Q: The target is an SH3b domain-containing protein from Actinomycetes, possibly just one domain of it.

Target sequence: MGAALLATALLGGTAGVAAAAPEVGTQAARGYVTQGNLRKDPNLSAAIIVTIYNQWVDINCWIDAGPNGFGSNRWFKATYYGQTGYLSSGVVSSQPSVGHC

Starting nanobody, numbered sequentially along the chain: QVQLVESGGGLVQTGDSLRLSCAASGRTFGVTLMGWFRQAPGKERELVAAIILESGSTYYADFAKGRFTISRDNAKNMLYLRMSSLKPEDTAVYYCAAVEVRRIGGGGYEEDYWGQGTQVTVSS

A: All structures and binding changes here are computed predictions, not measurements.

Q: What does R103H do in the binder's CDR3?

A: It is predicted to bind more weakly. Both side chains rest against target F70, so the contacts leave the drop unexplained, and arginine stays.

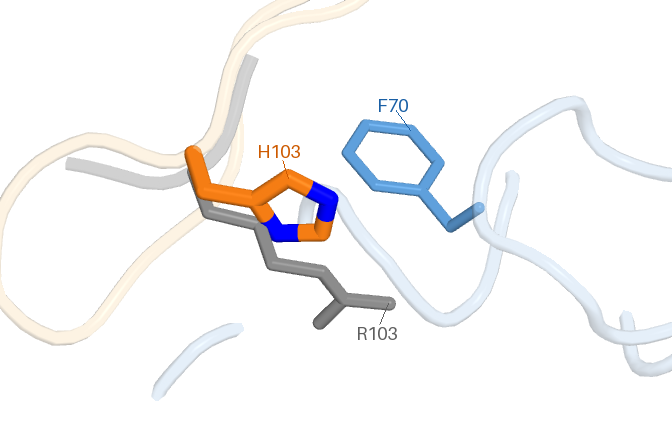
R103H beside target F70, with the old side chain gray, the new one orange and target residues blue. Here and below, any dashes link polar atoms that lie close in one sampled model; the text counts only contacts that most of the models share.

Q: And T32D, in CDR1?

A: Predicted binding is much weaker. The threonine lies against target G69, whereas the aspartate variant has no reliable placement. A negative charge may be costly so close to that loop's backbone.

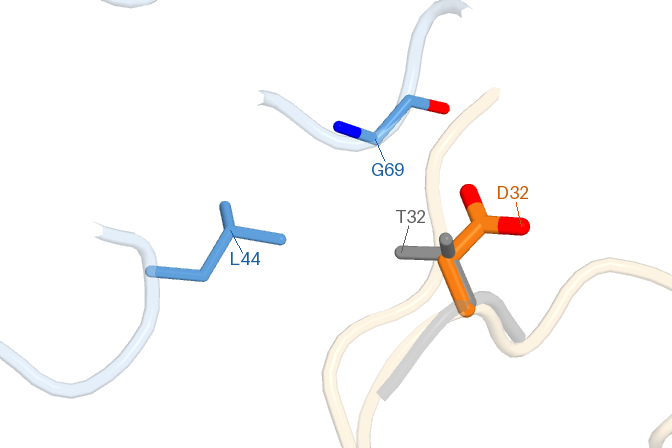
T32D with target L44 and G69.

Q: What about F29S, also in CDR1?

A: Predicted binding is about the same. Neither residue makes lasting contact with the target. Elsewhere, binder E110 and D112 lose hydrogen bonds to target N37 while other packing appears. The starting design remains the best so far.

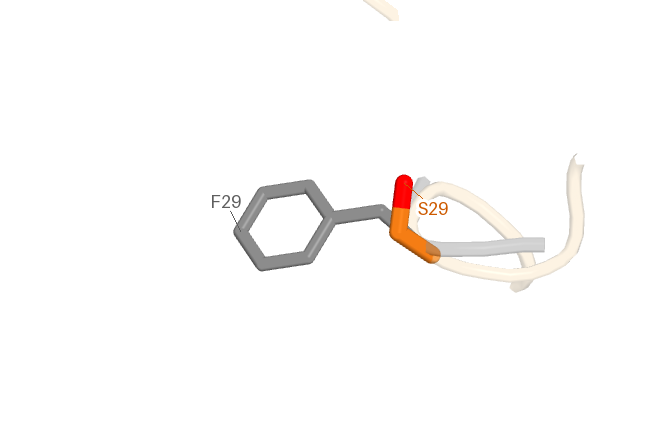
F29S, with no target residue near enough to draw.

Q: How does L33I+Y109R fare?

A: The pair is predicted to bind more weakly. Isoleucine keeps the contact with target L44 and adds S45, while arginine adds a hydrogen bond to target Q35. However, binder D112 loses its salt bridge to target R39 and its contact with I48, which may outweigh those gains.

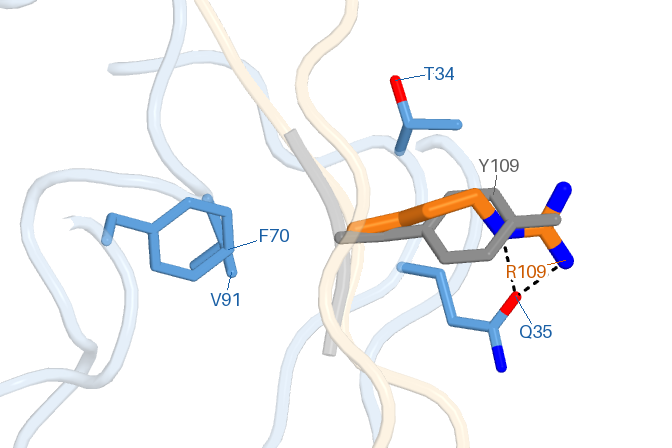
Y109R with target T34, Q35, F70 and V91.

Q: What happens with E110S+E111L in CDR3?

A: This variant is predicted to bind far more weakly, and its position on the target is uncertain. Binder E110 had hydrogen-bonded to target Q35 and N37 and formed a salt bridge with R39, while E111 only grazed the surface. Losing E110 is the likelier cause, though this step cannot separate them.

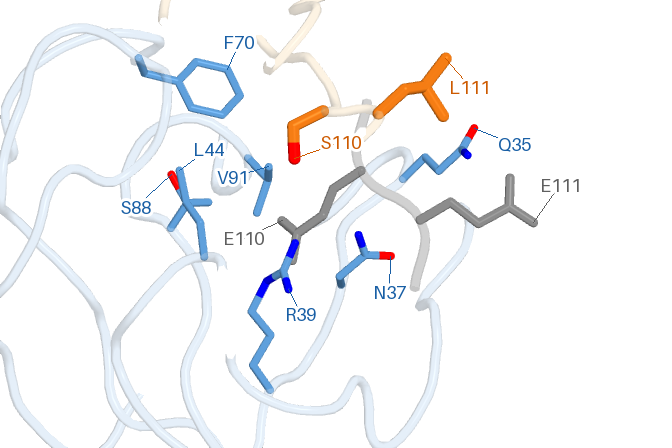
E110S+E111L near target Q35, N37 and R39.

Q: And G108R+Y109L, in the same loop?

A: Together they are predicted to bind more tightly, giving a new best design so far. Glycine made a backbone hydrogen bond to target G90. Arginine instead pairs its backbone with target Q35, hydrogen-bonds to the backbone of G90 and V92, and lies against V91 and S93. Leucine keeps tyrosine's contact with target Q35 and adds T34. Arginine's reach and hydrogen-bond donors plausibly suit exposed carbonyls, but the gain belongs to the pair.

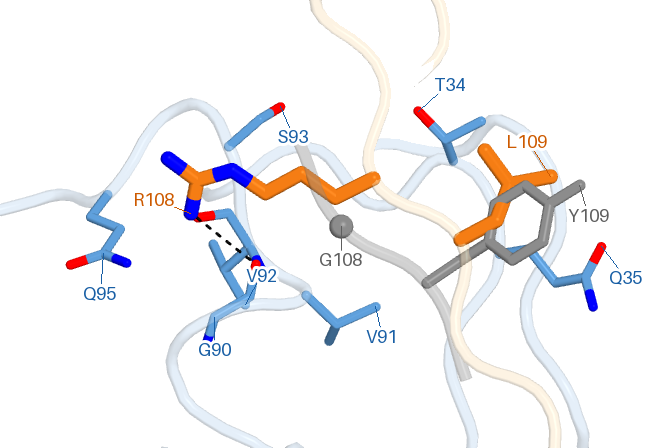
G108R+Y109L with target T34, Q35 and G90 through S93.

Q: What does E110G do to that design?

A: It is predicted to bind much more weakly, with no dependable pose. Here the glutamate bridges to target R39, hydrogen-bonds to Q35, S88 and the N37 backbone, and touches G36 and F70. Glycine removes the side chain and loosens the backbone, so this single substitution suggests E110 is an anchor.

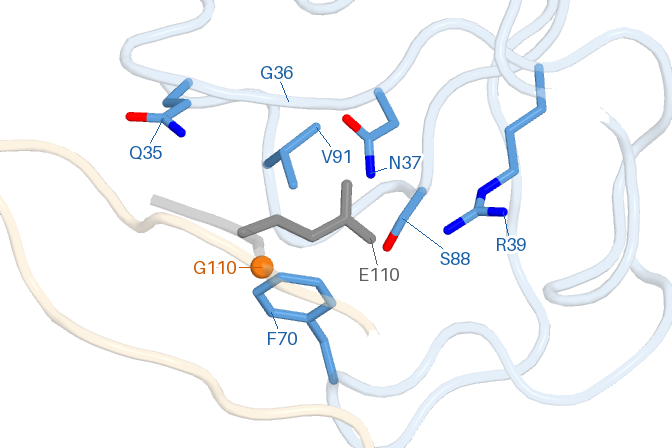
E110G with target Q35, N37, R39, F70 and S88.

Q: How about R108K+E110D?

A: Predicted binding is far weaker, and the complex cannot be placed with confidence. Both charges survive, but aspartate may be too short to reach target R39 and S88 together, and lysine offers fewer donors to the G90 and V92 backbone. Either could be responsible.

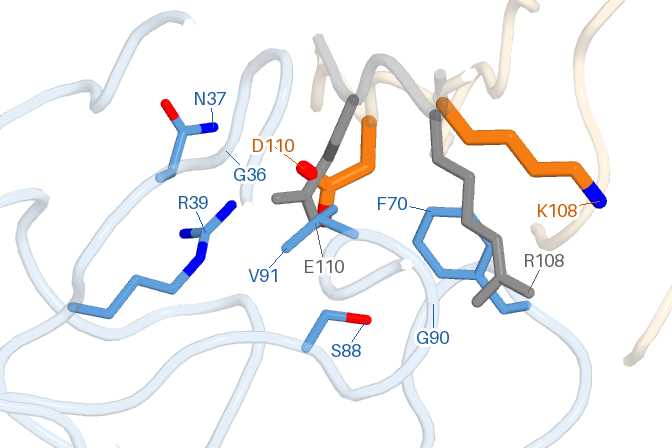
R108K+E110D near target R39, S88 and G90.

Q: What comes of G107Y in CDR3?

A: Predicted binding is essentially unchanged. Glycine only brushes target T34, while tyrosine settles against Y32 and T34. Binder R108 loses its contact with target S93, perhaps offsetting this. The substitution is not kept.

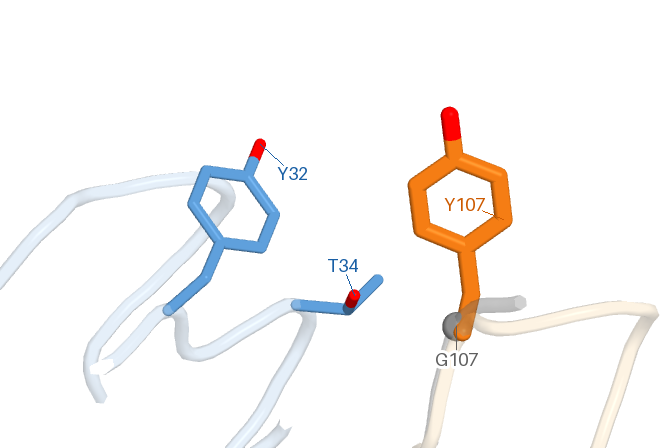
G107Y with target Y32 and T34.

Q: And F29S+I104K?

A: This pair is predicted to bind more tightly and becomes the best design so far. Neither position holds a steady target contact before or after. Binder R108 gains contact with target F70 and loses its hydrogen bond to V92, which hardly explains the gain. F29S alone was neutral in the starting design, hinting at I104K, but that substitution is never tried by itself.

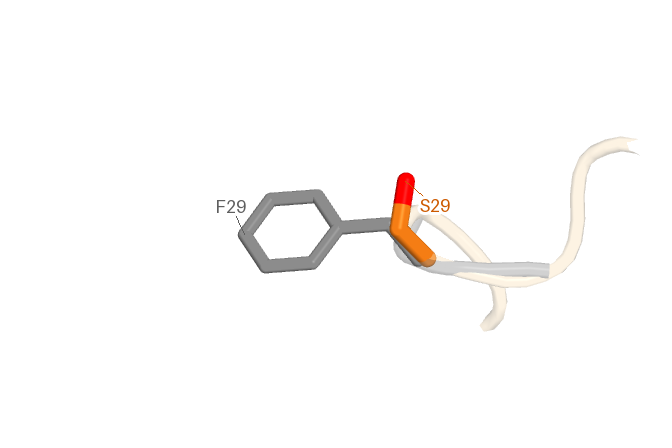
F29S, with no target residue within drawing range.

Q: What does L33H+R108W do?

A: The variant is predicted to bind much more weakly, with no trustworthy placement. Leucine had covered target L44, and arginine had rested on F70. Polar histidine may suit L44 poorly, and rigid tryptophan may not fit where arginine lay, but their effects cannot be separated.

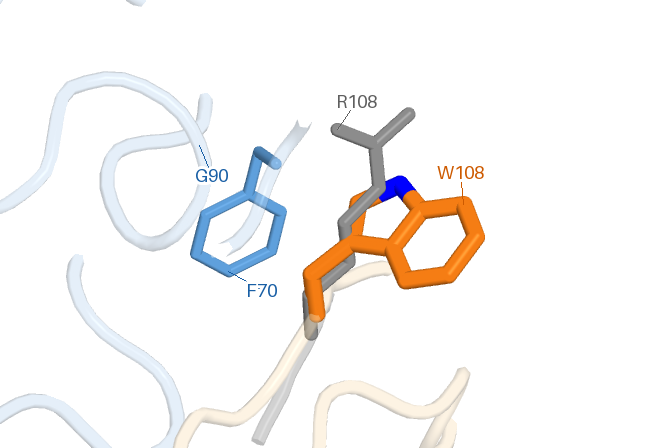
R108W with target F70 and G90.

Q: What about E100R in CDR3?

A: Tighter binding is predicted, so it joins the best design so far. Neither side chain contacts the target steadily, and the only contact change is that binder R45 stops packing against target S45. The charge reversal might affect loop shape or longer-range electrostatics, but the contacts offer no explanation.

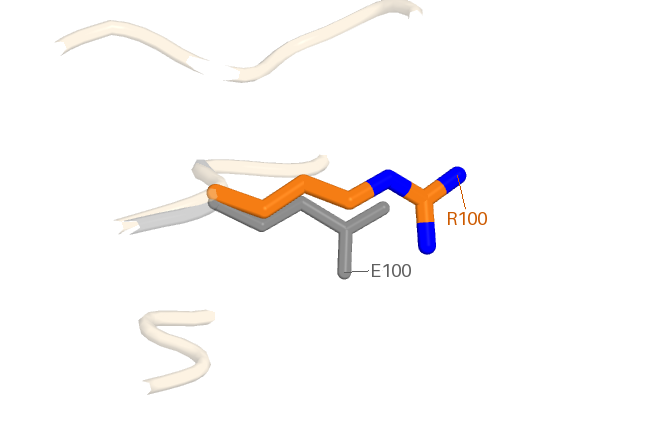
E100R, with no target residue close enough to show.

Q: How does R108G+E110P turn out?

A: It is predicted to bind far more weakly, and no clear pose emerges. Glycine gives up the side chain that reached target F70, G90 and V92. Proline lacks both the charge that met target R39 and the backbone NH useful for pairing with the Q35 strand.

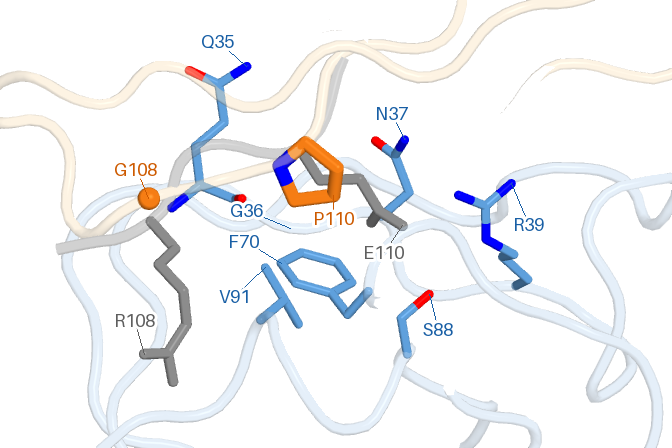
R108G+E110P laid onto the earlier pose, near target Q35, R39 and F70.

Q: And Y59Q+E110P?

A: Predicted binding is again much weaker. In CDR2, glutamine keeps tyrosine's contact with target P67 and adds a hydrogen bond to N73. Proline still touches target F70 and V91, but all the glutamate's hydrogen bonds and its salt bridge vanish. Binder L33 and F37 also leave target L44. Given E110G, proline is the likelier cause.

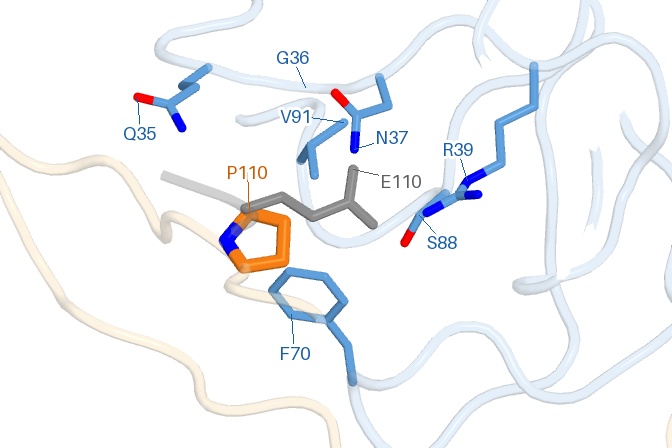
E110P with target Q35, R39, F70, S88 and V91.

Q: What does V99Y do in CDR3?

A: It is predicted to bind far more weakly. Valine touches both target L44 and G69. Tyrosine keeps L44 and hydrogen-bonds to its backbone, but loses G69. The ring may be too bulky between these two loops.

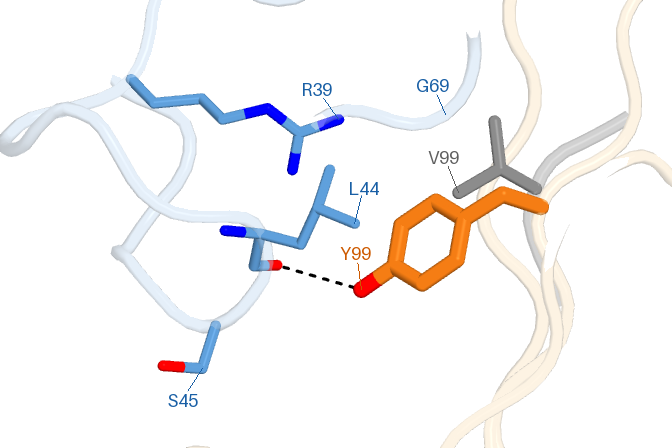
V99Y with target R39, L44, S45 and G69.

Q: And E110N?

A: Much weaker binding is predicted, with no settled pose. Asparagine can hydrogen-bond, but it is shorter and neutral, so it cannot replace the salt bridge to target R39 and may fall short of S88.

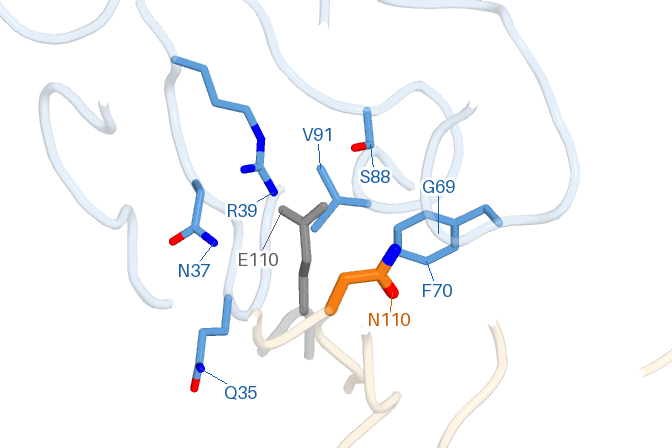
E110N laid onto the earlier pose, near target Q35, N37, R39 and S88.

Q: Which design is best overall?

A: The one carrying F29S+E100R+I104K+G108R+Y109L. It is predicted to bind much more tightly than the start, with a confidently modelled interface.

Final sequence: QVQLVESGGGLVQTGDSLRLSCAASGRTSGVTLMGWFRQAPGKERELVAAIILESGSTYYADFAKGRFTISRDNAKNMLYLRMSSLKPEDTAVYYCAAVRVRRKGGGRLEEDYWGQGTQVTVSS

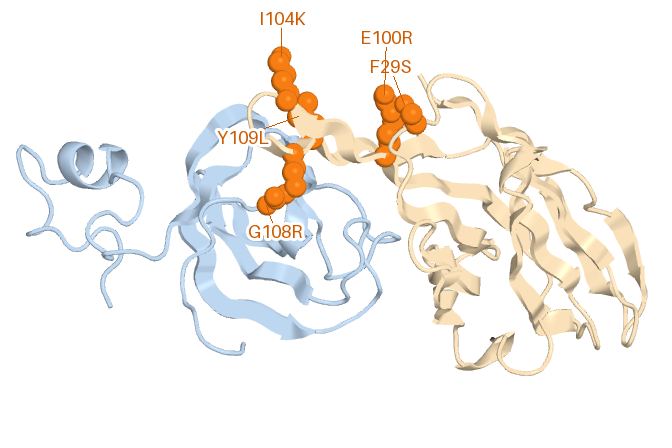
The final complex, with the target pale blue, the binder pale orange and the changed side chains as orange spheres.

Q: What does this target want from a binder?

A: Above all, the predictions favor glutamate at binder position 110, pairing its backbone with target Q35 while reaching R39 and S88. Binder D112 adds another salt bridge to R39. Beside them, the favored combination is arginine at 108, bonding to the target's G90 and V92 backbone, and leucine at 109, against T34 and Q35.

Hydrophobic binder residues cover the loops: L33, F37 and V99 on target L44, V101 on F70, and L47 and Y59 on P67. Small, neutral binder T32 hydrogen-bonds to the target's G69 backbone. Away from direct contact, the predictions favor arginine at 100 and the S29 and K104 pair, for unclear reasons.

They disfavor aspartate at 32, tyrosine at 99, histidine at 103 and every tested variant that replaces E110. An added hydrogen bond or a preserved charge does not by itself protect predicted binding.